The starting design was a nanobody directed at a Roadblock/LAMTOR2 domain-containing protein from Roseovarius. Its CDR3 lay along a target strand, while framework residues covered a neighboring helix and CDR2 reached a loop. Every structure and binding outcome described here was predicted by computation, and none was measured.

Target sequence: MNIAEYLDQMRRDIPDCSLVSFGDLRTGLSLRASAADPLRQDQLEEILQHAAFTFSVSDALAATGETETADQQSAIVARPQGVLIFVRSPDEPSDVICCLCRDATAETRVVNGANKLFHGMAGGS

Starting nanobody, numbered sequentially along the chain rather than by an antibody scheme: QVQLVESGGGLVQAGGSLRLSCAASGRTFSTYSMAWFRQAPGKEREFVAAVFRSGKTNYADSVKGRFTISRDNAKNTVFLQMNSLKPEDTAVYYCAAFKSSFRGRASVLEIYWGQGTQVTVSS

Here is the predicted structure of the unmutated complex.
């Protein structure tokens, strides 16, 4: 499987999605990205830093023991110009997909696409 | 959409007190849990306190007994009462509104951030 080709396919399959990127939460490196409009490396890294921060918040809230925060694989952050949707791999939690979409209705498609990539990497790479 | 504006930051001497406020506007405030986070220079943003929709509260160990979070749903406002302030409490304090929902077996965290308010504790 070619990751770059998969990210392009995923972006095209999600309505009103302008970015799908794959990166590493631990190092902060954006490894591959598919974008409708070109993004600078520092913009990709800023989005990834935002993902890392958001999951650190999610983990802190889960540690409180509240049942509403259990099993935090994905997160949505609202912005004035759309939403960021983050999905981390259940098998390798440093692996993350970051998407920029018009609104939160994209969430199910983003989660499904990210999990298909992560599952393929674990089983067939 | 939820918009959050923090206020009440400033300069205070060690041992003193401050009360931070976070006013929320937009969609239904009462459907969100609220939290405070802080970020000191050269450090990562850290959890301070949360008040959940249920009214249950939770605090970071470093602030337990000194800080109190509360919310007023009628005024769409969350507060952080900070007592016995230490220089280590110096940071930008960020208000957050968050909600979790389940999509099958996975949960999704929806979160909104304020722009922050500076707190400086002098020795």
């Amino acid at each position: 499987m070619n990751i770059a080709e998969y990210l392009d396919q995923m972006r095209r399959d999600i309505p009103d999605c302008s970015l799908v990127s794959f990166g590493d939460l631990r190092t902060g490196l954006s490894l591959r990205a598919s974008a409708a409009d070109p993004l600078r490396q520092d913009q990709l890294e800023e989005i990834l830093q935002h993902a890392a921060f958001t999951f650190s918040v999610s983990d802190a809230l889960a540690a409180t023991g509240e049942t509403e925060t259990a099993d935090q694989q994905s997160a949505i952050v609202a912005r004035p110009q759309g939403v960021l949707i983050f999905v981390r791999s259940p098998d390798e939690p440093s692996d993350v997909i970051c998407c920029l979409c018009r609104d939160a209705t994209a969430e199910t498609r983003v989660v499904n696409g990210a999990n298909k990539l992560f599952h393929g990497m674990a089983g067939g790479s | 959409q939820v918009q959050l504006v923090e206020s009440g930051g400033g300069l205070v001497q060690a041992g003193g007190s401050l009360r931070l406020s976070c006013a929320a506007s937009g969609r239904t405030f009462s459907t969100y849990s609220m939290a405070w986070f802080r970020q000191a220079p050269g450090k990562e943003r850290e959890f301070v306190a949360a008040v959940f929709r249920s009214g249950k509260t939770n605090y970071a160990d470093s602030v337990k007994g000194r800080f109190t979070i509360s919310r007023d749903n009628a005024k769409n406002t969350v507060f952080l009462q900070m007592n016995s302030l230490k220089p280590e409490d110096t940071a930008v304090y960020y208000c957050a509104a968050f909600k979790s929902s389940f999509r099958g077996r996975a949960s999704v965290l929806e979160i909104y951030w304020g722009q922050g308010t500076q707190v400086t504790v002098s020795s």

The binder's S107, L109 and I111 paired their backbones with the target's D71 and I76. Its F37, R45, F47, F98 and W113 rested on a helical patch formed by the target's F53, V57, A60 and L61. At the edges, the binder's K56 and R103 formed salt bridges with the target's E66 and E107, respectively.

The first design carried E110T in CDR3, and the modelled interface improved. Glutamate had only grazed the target's I76, whereas threonine packed against it, and the binder's V108 gained contact with the target's S74. A short, β-branched side chain plausibly suited both the extended backbone and this nonpolar neighbor. The change was kept.

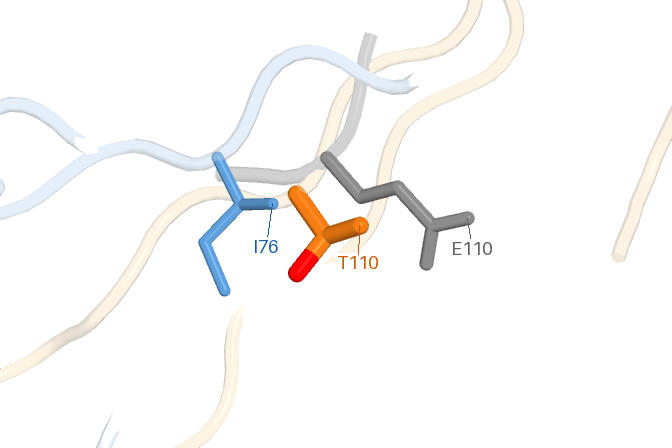
E110T beside the target's I76, with the old side chain in gray, the new one in orange and target residues in blue. Here and below, any dashes link polar atoms that lie close in one sampled model; only those that persist from model to model count as bonds in the text.

F52Y, in CDR2, was computed to be unfavorable and was dropped. Phenylalanine had lain against the target's T64, E66, E68 and T69. Tyrosine hydrogen-bonded to T64 and still touched E66, but left the other two, so the new bond may not have repaid the lost packing.

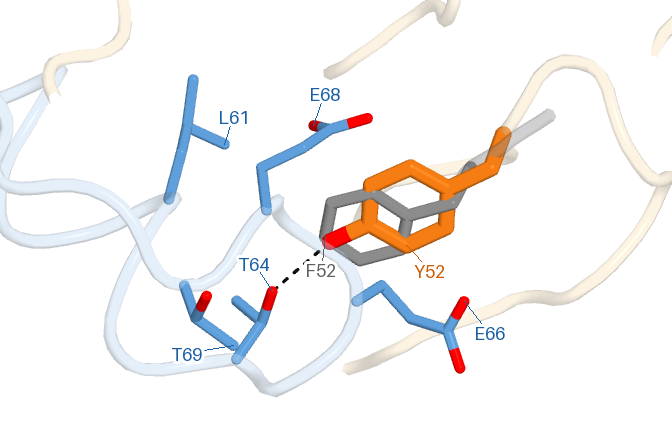
F52Y with the target's L61, T64, E66, E68 and T69.

With S33G/I111V, the design was expected to be a much weaker binder and was set aside. The binder's S33, in CDR1, had hydrogen-bonded to the target's E68, while I111 had paired with the backbone of I76 and A78 and packed on V77. Both side chains were trimmed, but no reliable binding pose emerged to show which loss mattered.

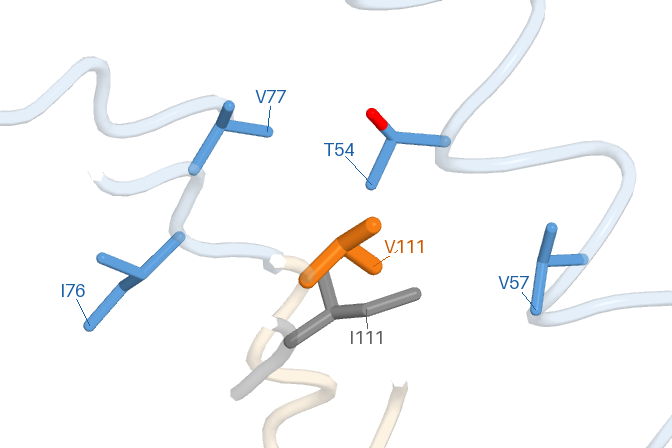
I111V with the target's T54, V57, I76 and V77.

S107L/V108I was predicted to be very harmful and was discarded. The binder's S107 had made hydrogen bonds along the target's D71 to S74, and V108 had nestled against the target's S74, I76 and E107. Larger, nonpolar side chains may have crowded this partly polar stretch, although the variant could not be placed with confidence.

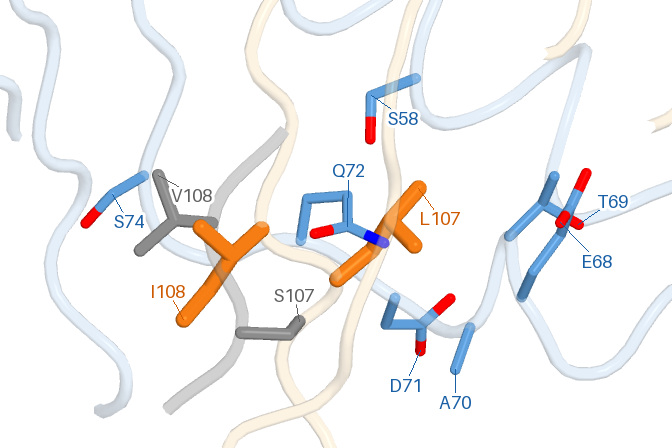
S107L/V108I laid onto the earlier design's pose, near the target's D71, Q72 and S74.

The modelled interface deteriorated with S33D/F98H, which was not retained. Aspartate lost the serine's hydrogen bond to the target's E68, a fellow acid likely to repel it. In CDR3, histidine still touched the target's L61 but offered a more polar ring than phenylalanine. Either change could have been responsible.

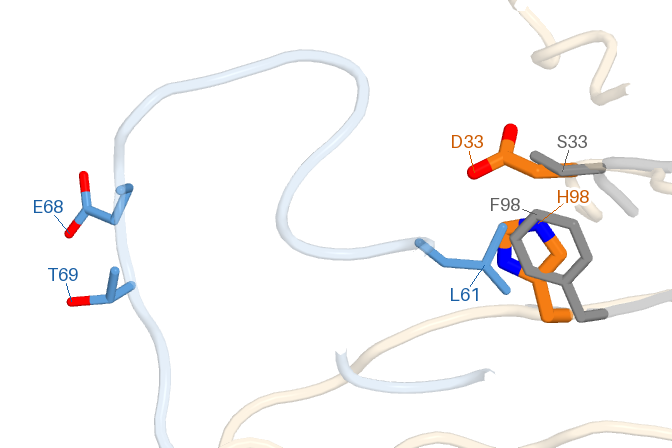
S33D/F98H with the target's L61, E68 and T69.

F102Y, in CDR3, was predicted to be harmless but brought no clear benefit, so phenylalanine stayed. Neither ring held a lasting contact with the target. A new hydrogen bond from the binder's R103 to the target's T108 made no evident difference.

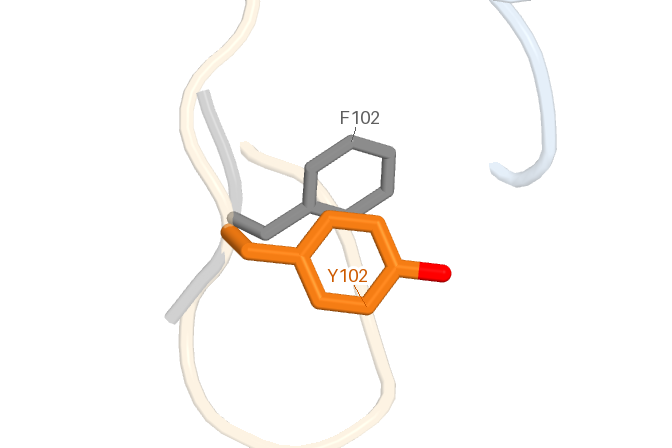
F102Y, with no target residue close enough to be drawn.

The next design introduced V108T and was expected to be a much stronger binder. Threonine preserved valine's packing on the target's S74, I76 and E107, added A75, and hydrogen-bonded to S74 and E107. Its similar shape probably let it fill the same space while satisfying polar neighbors that valine's side chain could only touch. The binder's R103 also engaged the target's T108. E110T/V108T became the best design so far.

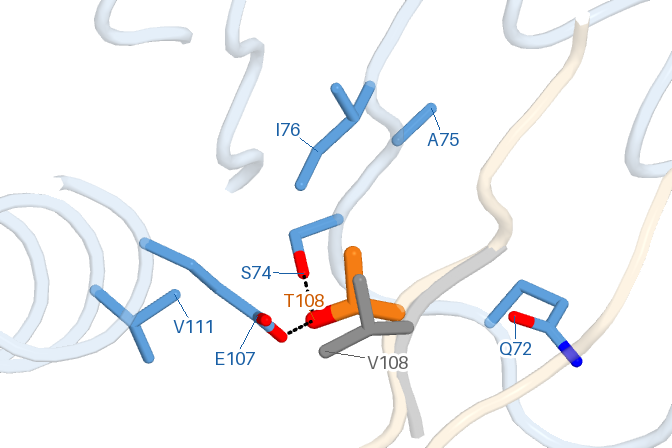
V108T among the target's Q72, S74, A75, I76 and E107.

S54N/S100A was computed to be unfavorable and went no further. Position 54, in CDR2, only brushed the target's E66 before and after, as did position 100, in CDR3, with Q72. These contacts did not explain the outcome.

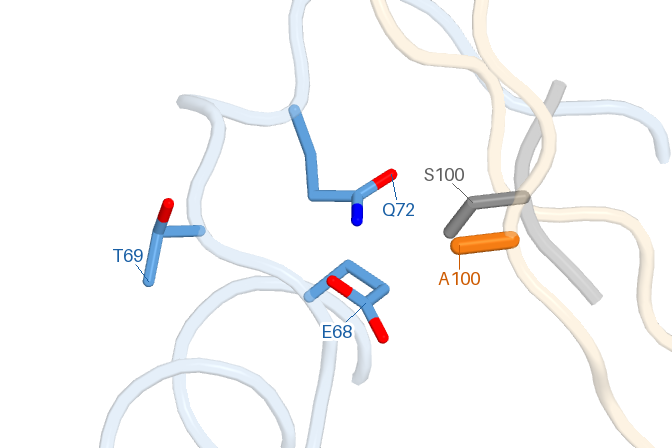
S100A near the target's E68, T69 and Q72.

T110W made for a weaker predicted binder, and threonine was retained. Tryptophan reached beyond the target's I76 to A104 and E107, but the binder's R103 lost its hydrogen bond to the target's T108. Touching more surface was apparently worth less here than a compact, strand-favoring residue.

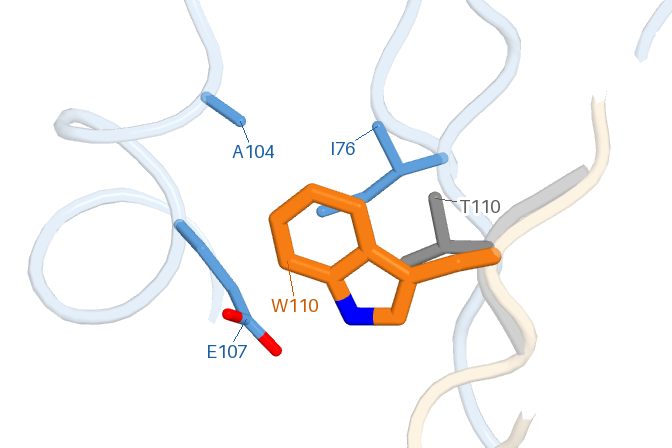
T110W with the target's I76, A104 and E107.

F102Y, now in the presence of V108T, left the modelled interface about as good as before and was not adopted. This time both rings lay against the target's E68, but the added hydroxyl found no partner on the target.

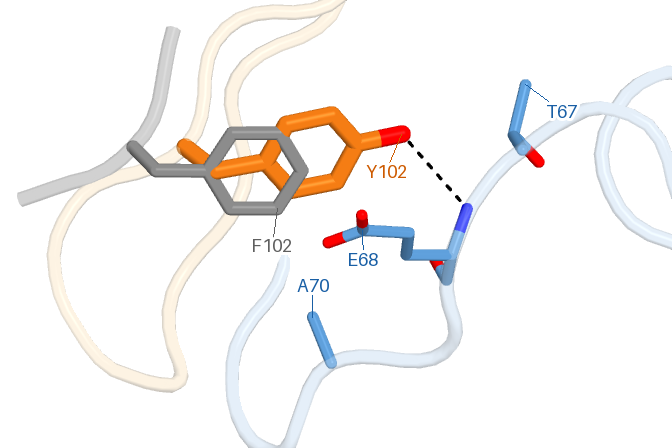
F102Y near the target's T67, E68 and A70.

S107E/L109V was predicted to be strongly harmful and was abandoned. Backbone pairing persisted, but glutamate traded the serine's hydrogen bond to the backbone of the target's A70 for one to Q73, and valine lost leucine's contact with the target's S58. The binder's T108 also lost its bond to the target's S74. A new salt bridge from the binder's R105 to the target's D71 evidently did not compensate.

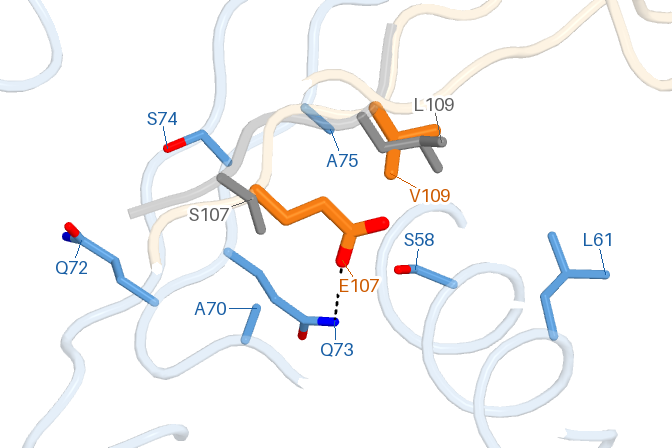
S107E/L109V with the target's S58, A70, Q72, Q73 and S74.

With L109N alone, the modelled interface deteriorated sharply, so leucine stayed. Asparagine kept the backbone bonds to the target's S74 and I76 and replaced packing on S58 with a hydrogen bond. The site, between helix and strand, seemed to need leucine's nonpolar bulk more than a polar partner.

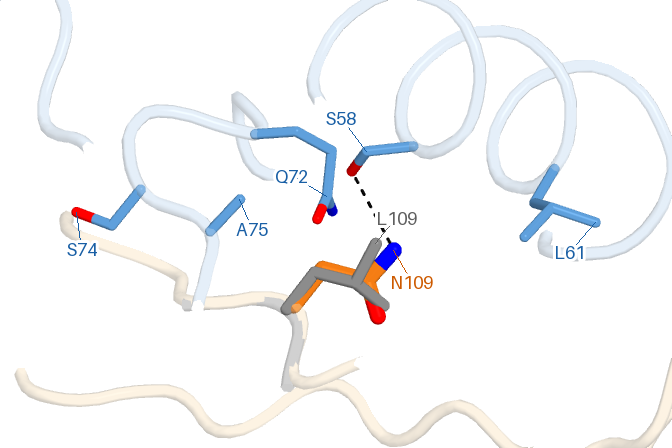
L109N with the target's S58, L61, S74 and A75.

F52Y/S100I was computed to be favorable. Isoleucine packed on the target's L61 and A62, where serine had merely skimmed Q72. Tyrosine stayed on the target's T64, left E66 and hydrogen-bonded to the backbone of L61. The binder's R105 gained a salt bridge to the target's D71, while K56 lost its bridge to E66. Since F52Y had been unfavorable earlier, the isoleucine may have supplied the gain or helped the tyrosine settle, but S100I was never tried alone. Both changes joined the best design so far.

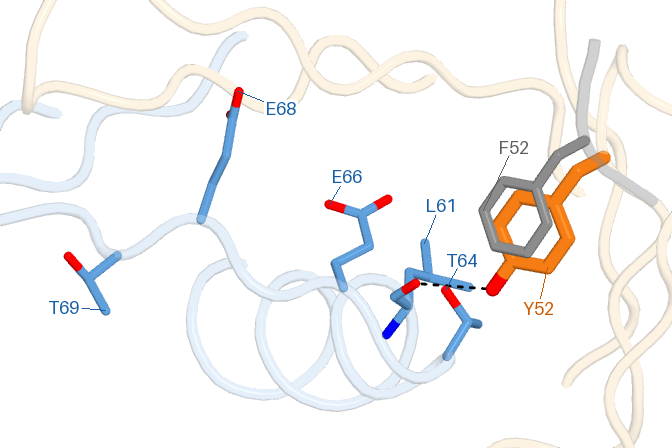
F52Y beside the target's L61, T64, E66, E68 and T69.

F102L/I111Q gave a far weaker predicted binder and was not kept. Leucine scarcely reached the target's E68, on which phenylalanine had rested. Glutamine kept the backbone pairing but left the target's V77 for T54, V57 and S58 on the helix. The binder's F37, F47 and Y52 all lost their hold on the target's L61, suggesting a disturbed fit against the helix.

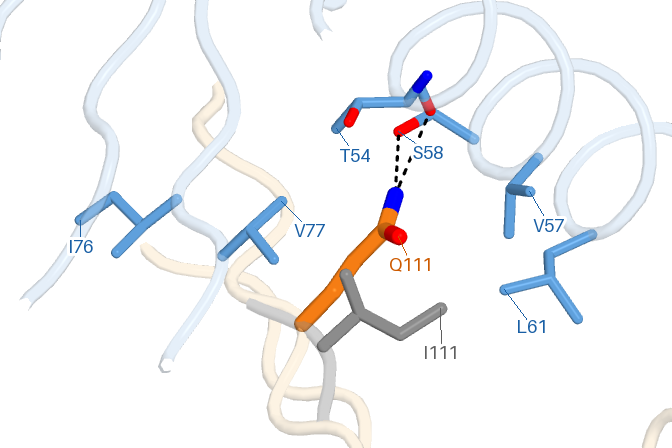
I111Q with the target's T54, V57, S58, L61 and V77.

Y52S was computed to be highly unfavorable, and tyrosine remained. Serine held no steady contact, giving up both the target's T64 and the bond to L61. The binder's I100 and F102 lost their packing too, so the aromatic ring had probably supported its CDR3 neighbors.

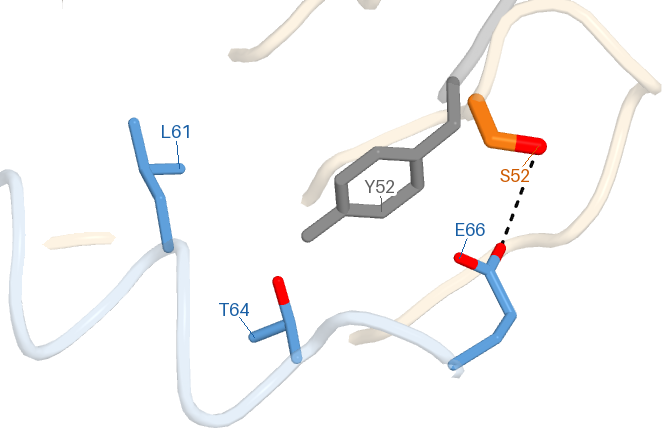
Y52S with the target's L61, T64 and E66.

The modelled interface deteriorated greatly with I111M, which was also dropped. Methionine kept the backbone bonds but touched the target's V57 instead of V77, and the binder's F37 and F47 again came away from L61. As with glutamine, a longer, unbranched side chain seemed to intrude on the helix.

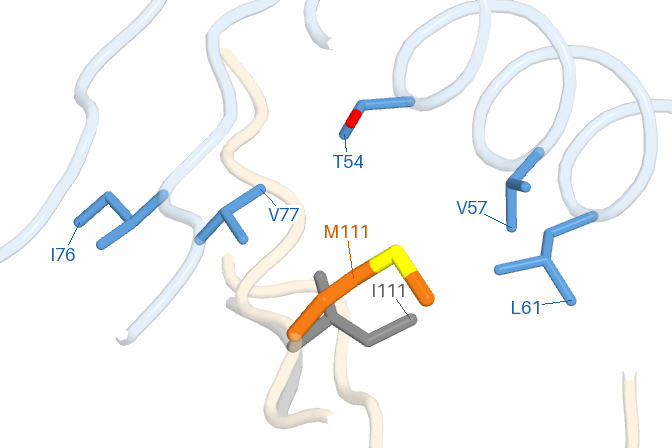
I111M with the target's T54, V57, L61, I76 and V77.

The best design overall carried F52Y/S100I/V108T/E110T. It had a confidently modelled interface and was expected to be a much stronger binder than the start.

Final sequence: QVQLVESGGGLVQAGGSLRLSCAASGRTFSTYSMAWFRQAPGKEREFVAAVYRSGKTNYADSVKGRFTISRDNAKNTVFLQMNSLKPEDTAVYYCAAFKISFRGRASTLTIYWGQGTQVTVSS

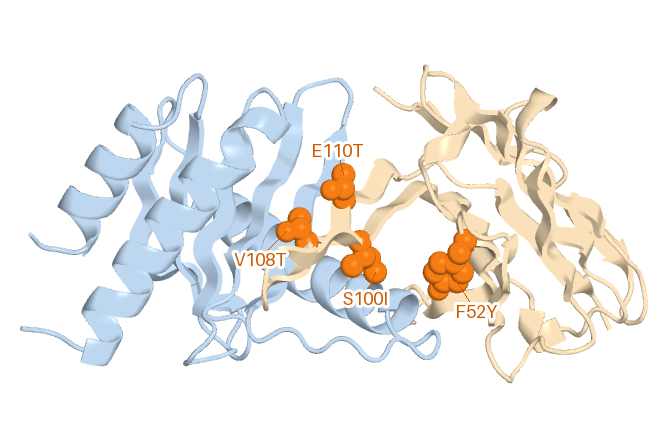
The final complex, with the target in pale blue, the binder in pale orange and the side chains that differ from the start as orange spheres.

Overall, the predictions favored a CDR3 paired with the target's strand from Q72 to A78, with closely fitted side chains: serine at binder position 107, threonine at 108 for the target's S74 and E107, leucine at 109 against S58, threonine at 110 against I76, and isoleucine at 111 against V77. On the helix, the favored design covered the target's F53, V57 and L61 with the binder's F37, F47, F98 and W113, and paired isoleucine at 100 with an aromatic residue at 52. Position 102 accepted either phenylalanine or tyrosine.

The predictions argued against glutamate or tryptophan at binder position 110, asparagine at 109, long unbranched side chains at 111 and a small residue at 52. Replacing S33 or S107 also fared poorly, though only in paired changes. Extra hydrogen bonds were favored mainly where the surrounding packing was preserved.